The target was the Rieske iron-sulfur subunit of a bacterial cytochrome bc1 complex.

Target sequence (its residues carry no prefix): MDTFLDEIRVFIQRKGNGYRAMSAVCTHLGCTVNPDEKAGEGFRCPCHGSVFDEDGRVLEGPAPAPLPCYAVSLARDGRLVVDRDRTVTADRYLMLDTASTDAEGEPA

Starting antibody Fv (heavy chain H:, light chain L:, each numbered sequentially): VH: QVQLQQSGPELVKPGASVKISCKASGYTFTSSYMNWVKQRPGQGLEWIGRINTDSGGTNYSEKFKGKATLTADKSSSTAYMHLSSLTSVDSAVYFCARSRLSRKEAGLMDYWGQGTSVTVSS VL: DILLTQSPAILSVSPGERVSLSCRASQSVVSYLHWYQQRTNGSPRPLIKYATESVSGIPSRFSGSGSGTDFTLNINSVESEDIADYFCQQDYYAEQTFGAGTKLELK

Structure prediction before any mutation:
Amino acid sequence: MDTFLDEIRVFIQRKGNGYRAMSAVCTHLGCTVNPDEKAGEGFRCPCHGSVFDEDGRVLEGPAPAPLPCYAVSLARDGRLVVDRDRTVTADRYLMLDTASTDAEGEPA
Amino acid sequence: QVQLQQSGPELVKPGASVKISCKASGYTFTSSYMNWVKQRPGQGLEWIGRINTDSGGTNYSEKFKGKATLTADKSSSTAYMHLSSLTSVDSAVYFCARSRLSRKEAGLMDYWGQGTSVTVSS
Amino acid sequence: DILLTQSPAILSVSPGERVSLSCRASQSVVSYLHWYQQRTNGSPRPLIKYATESVSGIPSRFSGSGSGTDFTLNINSVESEDIADYFCQQDYYAEQTFGAGTKLELK
């Protein structure tokens, strides 16, 4: 696990061979959101009860904007690198080749 | 068959309040959000807010905070919108509209009530 | 606040024509954009969800395309029952917003 990501409050999400970095910082007042274990998907802010889906859209509560996503690249050593200075939309995934049998079509 | 039946037209004086009802049938009421949308004559649609009919959680448009209050009564499968301190700009048709609690479809307003006309007269 | 700009405001057509209605978002809404039809004195109904997906029970002559900021509703061959106002709506941001609409009318 990349400990660098824990310090910057970022979720790394995997969908197939694609990776996405999503902010864990609530867009209301900056509390750290958590995975919504009761719903089994999405996120919940403990401070004021904002509810987010897996794409970071606000479903309920005072948060005004979706959780931002950050640009992700692959370092030469194989680690994922998150650029917190470059926000991207939730449809932007880094597509990787994997060693697994279902990994295909991914750029670097 | 999903149906949303709204209460009848309202004619009120400036400064009054109204409470519009939206009675749902044909589906499990607590499996949805109920949205409210304003439409003034010759103008587009304005989203007011929505309520989770199970938890009571709300999300309001900034423009309507302090103007609109959304509630739901599970036992009667009825959502309500209270509009306070009415002025002429509040004269409009108000719709209730369902969206599913499904994460993919939470923002899609799939079934709409017939609309409730509110007229604020001098 | 996400502004949705629809064009044209009014479109006059003859039955059988193919039409395209534009919706442009001030910021990317990804594909979280829906299209609604509202006939005179009626309530809105959804036609296309998530930019491109057909809503159940909607005639196949309606289709949607686009992503990000530029979206299009197509009506392959306009019928007289299609005379209505058409609205786009985004649900990517917490503040749900609608376009001002396009009025489709017969020549």

All structures, and all verdicts on whether binding rose, fell or held, were computed rather than measured.

The first design examined was H:p.Asn59Asp + H:p.Arg103Lys + L:p.Asp91Lys. H:Asn59 had hydrogen-bonded to the Gly61 backbone, H:Arg103 to Glu41, Phe52 and Arg57, and L:Asp91 had formed a salt bridge with Arg57. Predicted binding was greatly diminished, and the starting antibody remained the parent. No reliable complex emerged. A lysine facing Arg57 could have turned attraction into repulsion, but no change was tested alone.

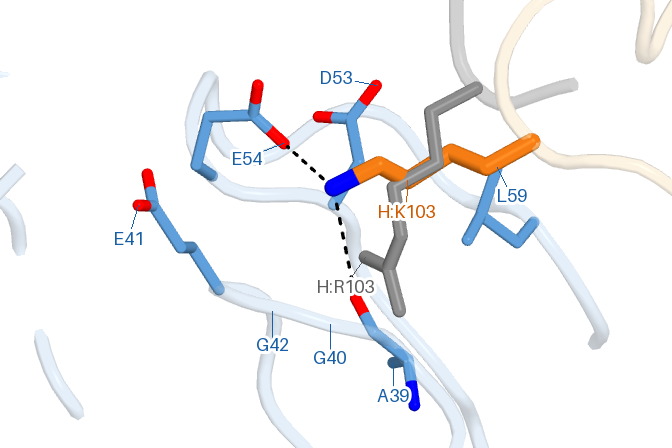
H:p.Arg103Lys near Glu41, Asp53 and Leu59, with the old side chain gray, the new one orange and target residues blue. The close-ups each come from a single predicted structure, whose polar contacts are dashed; the text counts only contacts that most of the models share.

L:p.Tyr32Arg replaced a CDR-L1 tyrosine that hydrogen-bonded to Asp55 and lay against Asp55 and Arg57. With it in place, predicted binding fell. The arginine still touched Arg57 but lost Asp55, so it probably paid both for the missing bond and for bringing like charges together.

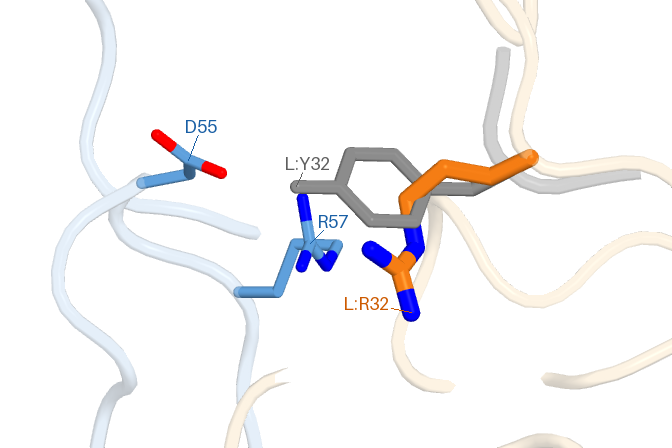
L:p.Tyr32Arg with Asp55 and Arg57.

L:p.Ala94Tyr enlarged a CDR-L3 residue nestled against Val58 and Pro64. This form was predicted to grip less tightly. The ring added contact with Gly61 and H:Asn59 gained a bond to the Leu59 backbone, but the L:Asp91 backbone lost its bond to Arg57. The extra bulk may have shifted the loop.

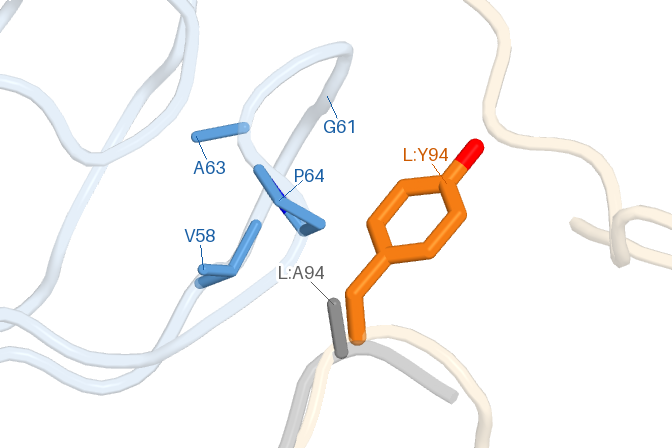
L:p.Ala94Tyr among Val58, Gly61, Ala63 and Pro64.

H:p.Arg103Tyr + H:p.Lys104Trp put aromatics into CDR-H3, where the arginine bonded to the Glu41 and Phe52 backbones and the lysine grazed Arg57. Binding was expected to be far weaker than the parent's. The complex could not be modelled with confidence, leaving open whether lost bonds or added bulk mattered more.

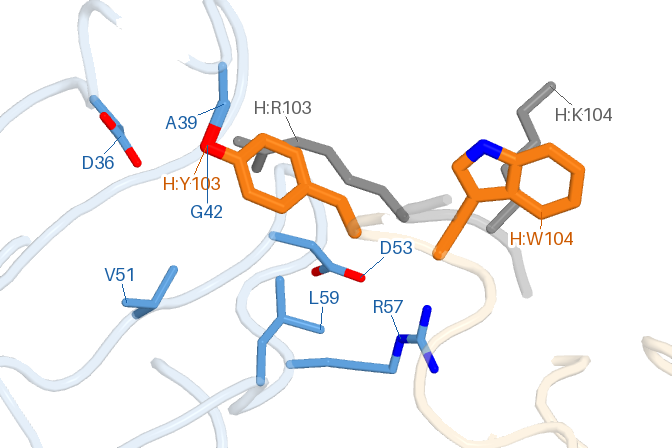
H:p.Arg103Tyr + H:p.Lys104Trp near Asp36, Asp53, Arg57 and Leu59.

In H:p.Gly57Asn + L:p.Tyr93Trp, the CDR-H2 glycine had only brushed Glu60, while the CDR-L3 tyrosine had rested on Pro66. Predicted target engagement improved, and this design became the parent. H:Asn57 hydrogen-bonded to Glu60, and L:Trp93 covered Ala65 as well as Pro66. An amide suits a carboxylate and a broad ring suits a nonpolar patch, so either or both could have helped.

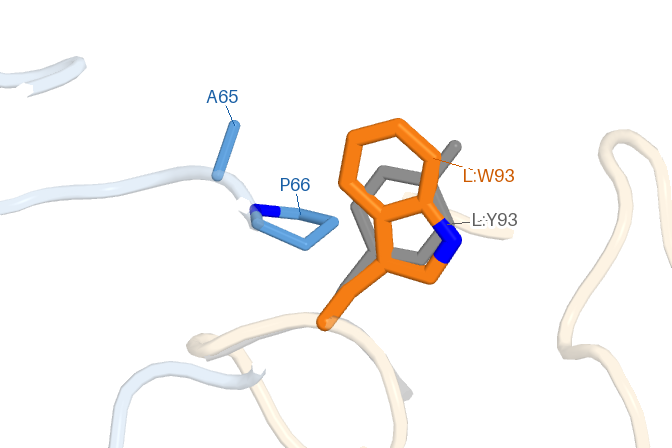
L:p.Tyr93Trp beside Ala65 and Pro66.

Next came H:p.Arg103Phe + L:p.Val30Ser + L:p.Tyr92Arg. In the new parent, H:Arg103 added a salt bridge with Asp36 to its backbone bonds, L:Val30 touched target Ala90 and Asp91, and L:Tyr92 lay against Arg57 and Pro66. Modelled binding was severely diminished. No trustworthy placement was found, so the effects of removing one positive charge, adding another near Arg57 and shrinking the valine could not be separated.

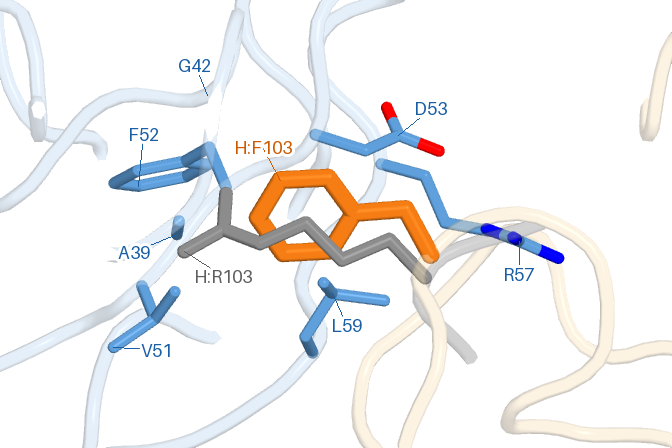
H:p.Arg103Phe near Phe52, Asp53, Arg57 and Leu59.

L:p.Tyr92Leu + L:p.Trp93Tyr + L:p.Glu95Trp reworked CDR-L3, whose two rings covered Arg57, Ala65 and Pro66 and whose glutamate just reached Pro64. With these in place, predicted binding fell steeply. The replacements kept the same neighbours and L:Trp95 settled against Pro64, but the H:Arg103 backbone lost its bond to Arg57. The contacts explained little of so large a drop.

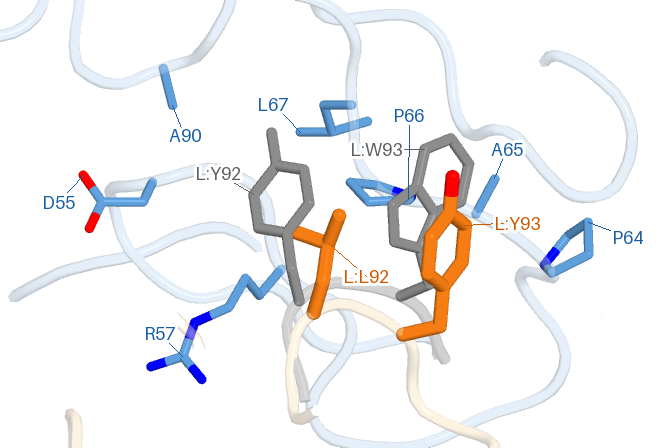
L:p.Tyr92Leu + L:p.Trp93Tyr near Arg57, Ala65 and Pro66.

L:p.Gln96His altered a CDR-L3 residue with no lasting target contact. This form was predicted to grip more tightly and became the parent. The histidine made no steady contact either, so any influence was presumably indirect, perhaps through loop shape.

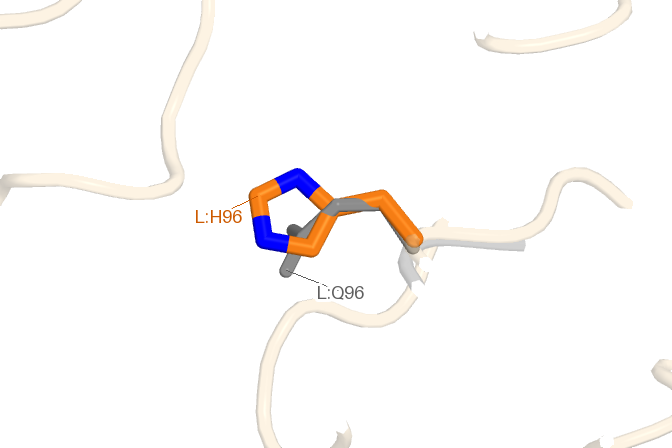
L:p.Gln96His, with no target residue close enough to draw.

H:p.Leu108Val shortened a CDR-H3 side chain that also stood clear of the target. Binding was expected to be about on par with the parent's, and the change was not kept. The valine stayed out of contact, and a new bond from L:Tyr32 to Asp53 brought no evident benefit.

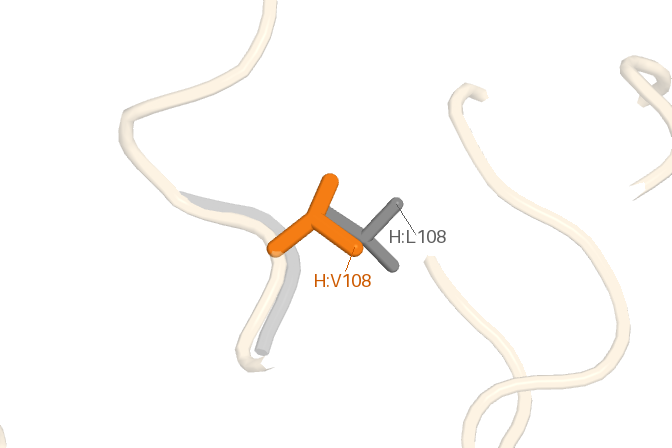
H:p.Leu108Val, with no target residue within drawing range.

L:p.Tyr92Asn exchanged the ring lying against Arg57 and Pro66 for a short amide. Predicted engagement was reduced. The asparagine merely skimmed Arg57, Val58 and Pro66, while H:Arg103 lost its Glu41 bond and gained contact with Asp53. The amide was probably too small to replace the ring's surface.

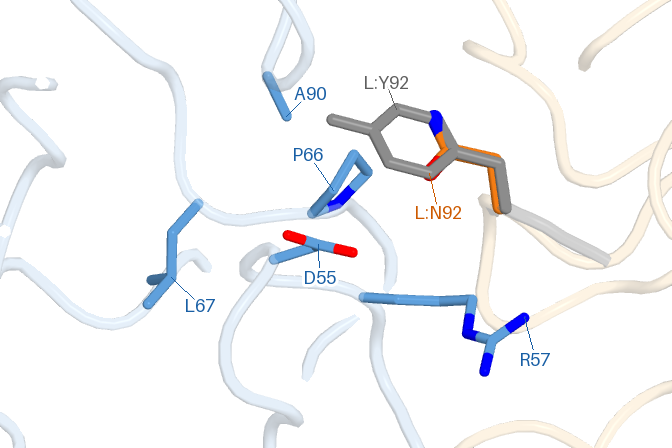
L:p.Tyr92Asn near Asp55, Arg57 and Pro66.

L:p.Tyr92Gln + L:p.Trp93Tyr changed both rings over Arg57, Ala65 and Pro66. Computed binding was diminished. L:Tyr93 retained the tryptophan's contacts, but L:Gln92 held only Pro66. Uncovering Arg57 was a plausible cost, though the smaller ring at L:93 may have contributed.

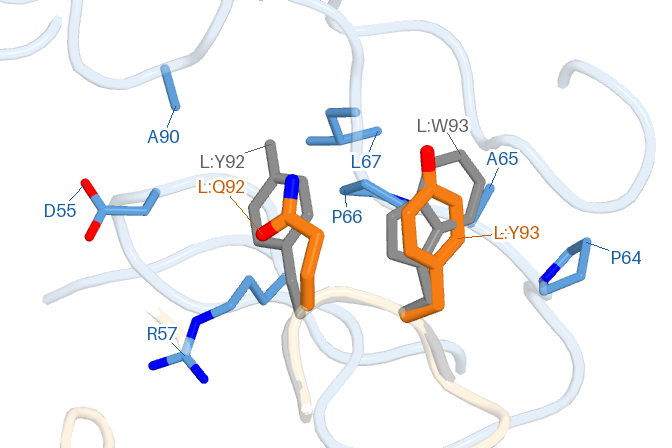
L:p.Tyr92Gln + L:p.Trp93Tyr beside Arg57, Ala65 and Pro66.

L:p.Tyr32Asp put an acid in place of the tyrosine that bonded to Asp55 and leaned on Arg57. With it, predicted binding fell sharply. L:Asp32 formed a salt bridge with Arg57, but the Asp55 contact vanished, and Arg57 lost both its bridge to L:Asp91 and its bond to the H:Arg103 backbone. The new acid apparently competed for an arginine that already had partners. With both charges faring badly here, the neutral ring and hydroxyl seemed a better match for this mixed-charge patch.

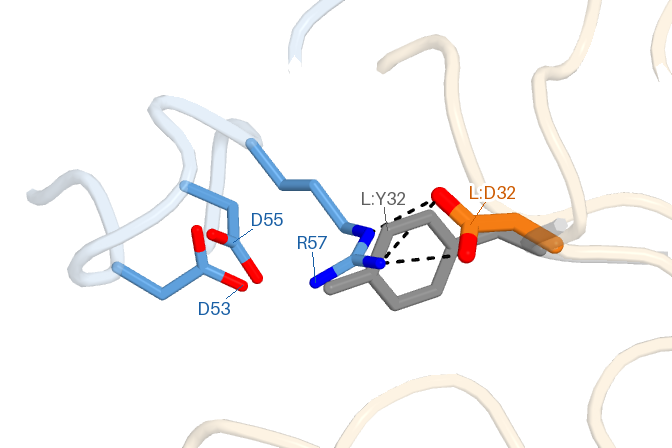
L:p.Tyr32Asp with Asp53, Asp55 and Arg57.

L:p.Tyr92Ala + L:p.Trp93Val trimmed the two rings that spanned Arg57, Ala65 and Pro66. This form was predicted to grip far less tightly. The alanine hardly reached the target, the valine kept only Pro66, and L:Ala94 lost a backbone bond with Pro64. The small side chains probably left too little buried surface to steady the loop.

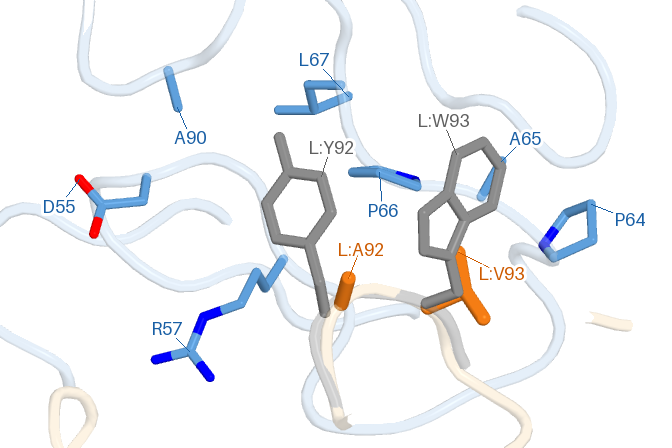
L:p.Tyr92Ala + L:p.Trp93Val near Arg57, Ala65 and Pro66.

L:p.Tyr92Glu offered a negative charge where the ring had met Arg57 and Pro66. Binding was expected to be much weaker than the parent's. The glutamate touched Pro66 but formed no salt bridge, and the H:Arg103 backbone let go of Arg57. An unpaired acid near Asp55 may have compounded the loss of the ring.

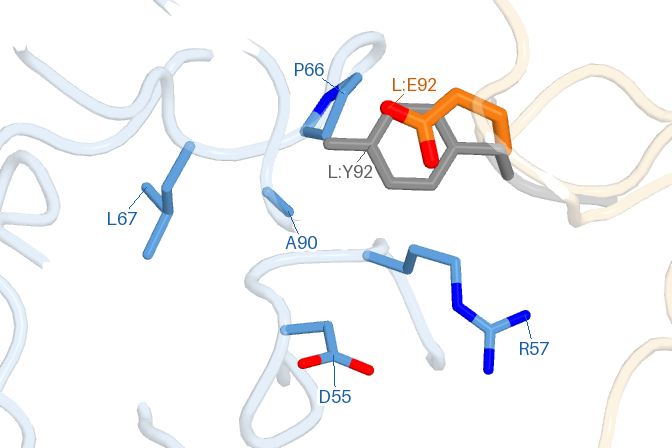
L:p.Tyr92Glu near Asp55, Arg57 and Pro66.

In H:p.Ser102Asn + H:p.Lys104Ile + L:p.Ser28Thr, H:Ser102 had made no steady contact, the H:Lys104 backbone had bonded to Arg57, and L:Ser28 had touched Thr89. Predicted engagement improved, making this the parent. L:Thr28 hydrogen-bonded to Thr89, while H:Asn102 stayed clear and H:Ile104 only grazed Arg57. H:Arg103 released Glu41, but L:Val30 gained Ala90, and L:Tyr92 gained contact with Asp55 and a backbone bond with Val58. The light chain seemed better seated, though no single change could be credited.

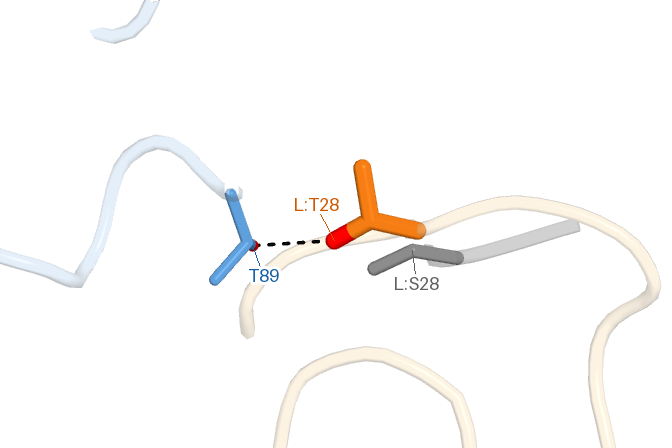
L:p.Ser28Thr beside Thr89.

L:p.Tyr92Leu was then examined alone, replacing a tyrosine that now bonded to the Asp55 backbone and lay against Asp55, Arg57 and Pro66. Predicted binding was greatly diminished. Leucine preserved the Arg57 and Pro66 contacts and the backbone bond with Val58, but lost Asp55. L:Thr28 also lost its bond to Thr89, and L:Val30 left Ala90. Nonpolar bulk apparently could not stand in for a flat ring with a polar tip.

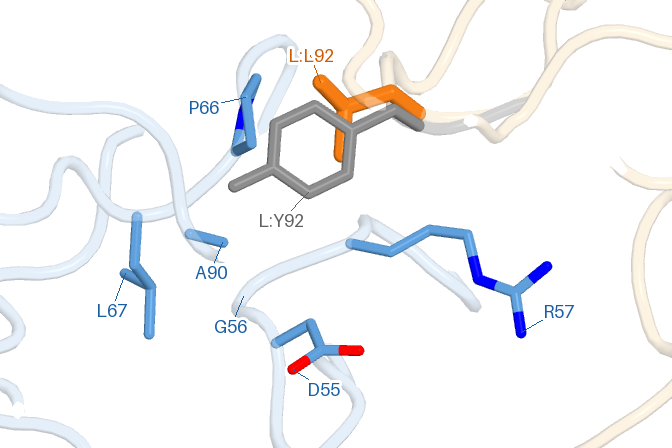
L:p.Tyr92Leu near Asp55, Gly56, Arg57 and Pro66.

L:p.Tyr32Trp + L:p.Tyr92Ile replaced both tyrosines flanking Arg57, the first bonded to Asp53 and Asp55 and the second to the Asp55 backbone. With these in place, predicted binding fell heavily. The model gave no dependable arrangement. Losing both hydroxyls was a possible cause, as was a poor fit of either new side chain.

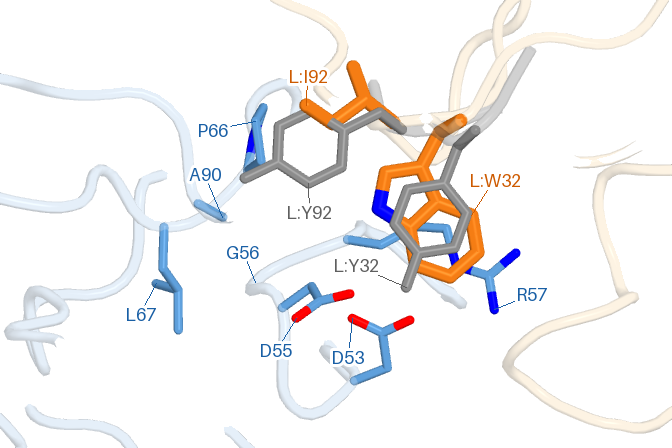
L:p.Tyr32Trp + L:p.Tyr92Ile, laid onto the parent's pose, near Asp53, Asp55, Arg57 and Pro66.

H:p.Asn52Arg + L:p.Tyr32Gln + L:p.Tyr92Met changed an asparagine hydrogen-bonded to Glu60, along with the same tyrosines around Asp55 and Arg57. This form was predicted to grip much less tightly. H:Arg52 made a salt bridge with Glu60, and both light-chain replacements still touched Arg57, but their predecessors' contacts with Asp53 and Asp55 were gone. H:Tyr33 no longer lay against Glu60, and CDR-L1 loosened at Thr89 and Ala90. The new bridge probably could not offset these losses.

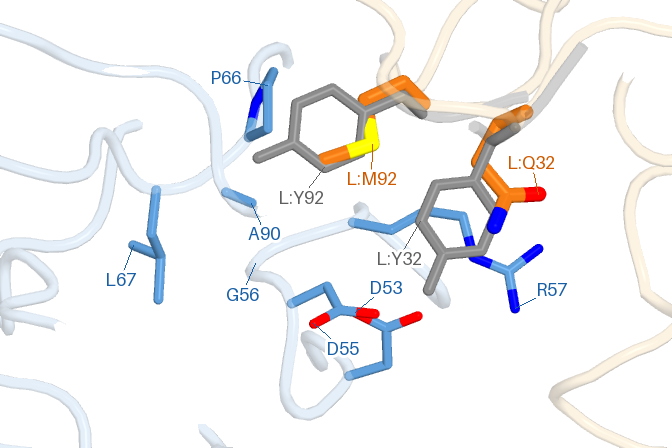
L:p.Tyr32Gln + L:p.Tyr92Met near Asp53, Asp55, Arg57 and Pro66.

The best design overall carried H:p.Gly57Asn + H:p.Ser102Asn + H:p.Lys104Ile + L:p.Ser28Thr + L:p.Tyr93Trp + L:p.Gln96His. It had a confidently modelled interface and was predicted to bind far better than the starting antibody.

Final sequence: VH: QVQLQQSGPELVKPGASVKISCKASGYTFTSSYMNWVKQRPGQGLEWIGRINTDSGNTNYSEKFKGKATLTADKSSSTAYMHLSSLTSVDSAVYFCARSRLNRIEAGLMDYWGQGTSVTVSS VL: DILLTQSPAILSVSPGERVSLSCRASQTVVSYLHWYQQRTNGSPRPLIKYATESVSGIPSRFSGSGSGTDFTLNINSVESEDIADYFCQQDYWAEHTFGAGTKLELK

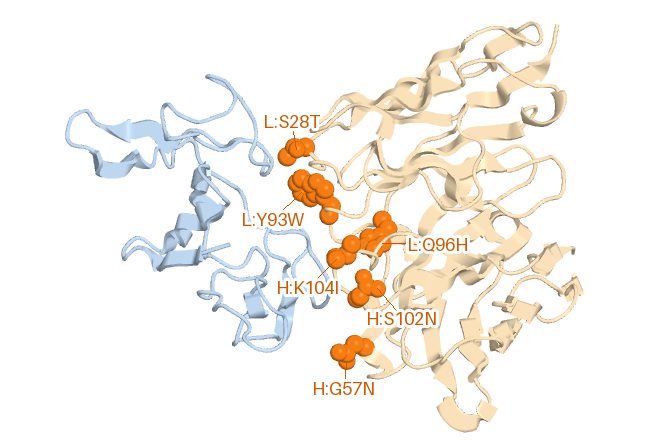
The whole final complex, with the target pale blue, the binder pale orange and side chains that differ from the start as orange spheres.

The predictions favored a binder built around Arg57 and its acidic neighbours Asp53 and Asp55. Tyrosines at L:32 and L:92 supplied rings against the arginine and hydrogen bonds to the acidic loop, while L:Asp91 supplied the salt bridge. Every design that replaced either tyrosine fared worse. H:Arg103, bonded to the Ala39 and Phe52 backbones in the final model, also looked worth keeping, although it was only ever changed alongside other residues.

Around that core, the favored design met Glu60 with neutral hydrogen-bond donors at H:Tyr33, H:Asn52 and H:Asn57, and bonded to the Leu59 and Gly61 backbones through H:Arg50 and H:Asn59. It covered Ala65 and Pro66 with a broad aromatic at L:93 and kept a small residue at L:94 against Val58 and Pro64. L:Thr28, L:Val30 and L:Ser67 engaged the target's Thr89 to Asp91 edge, and histidine was preferred over glutamine at L:96 despite lying outside the contact surface.

The predictions argued against extra charge of either sign beside Arg57, small or aliphatic substitutes for the CDR-L3 rings, a bulky ring at L:94, and new salt bridges gained at the expense of existing contacts.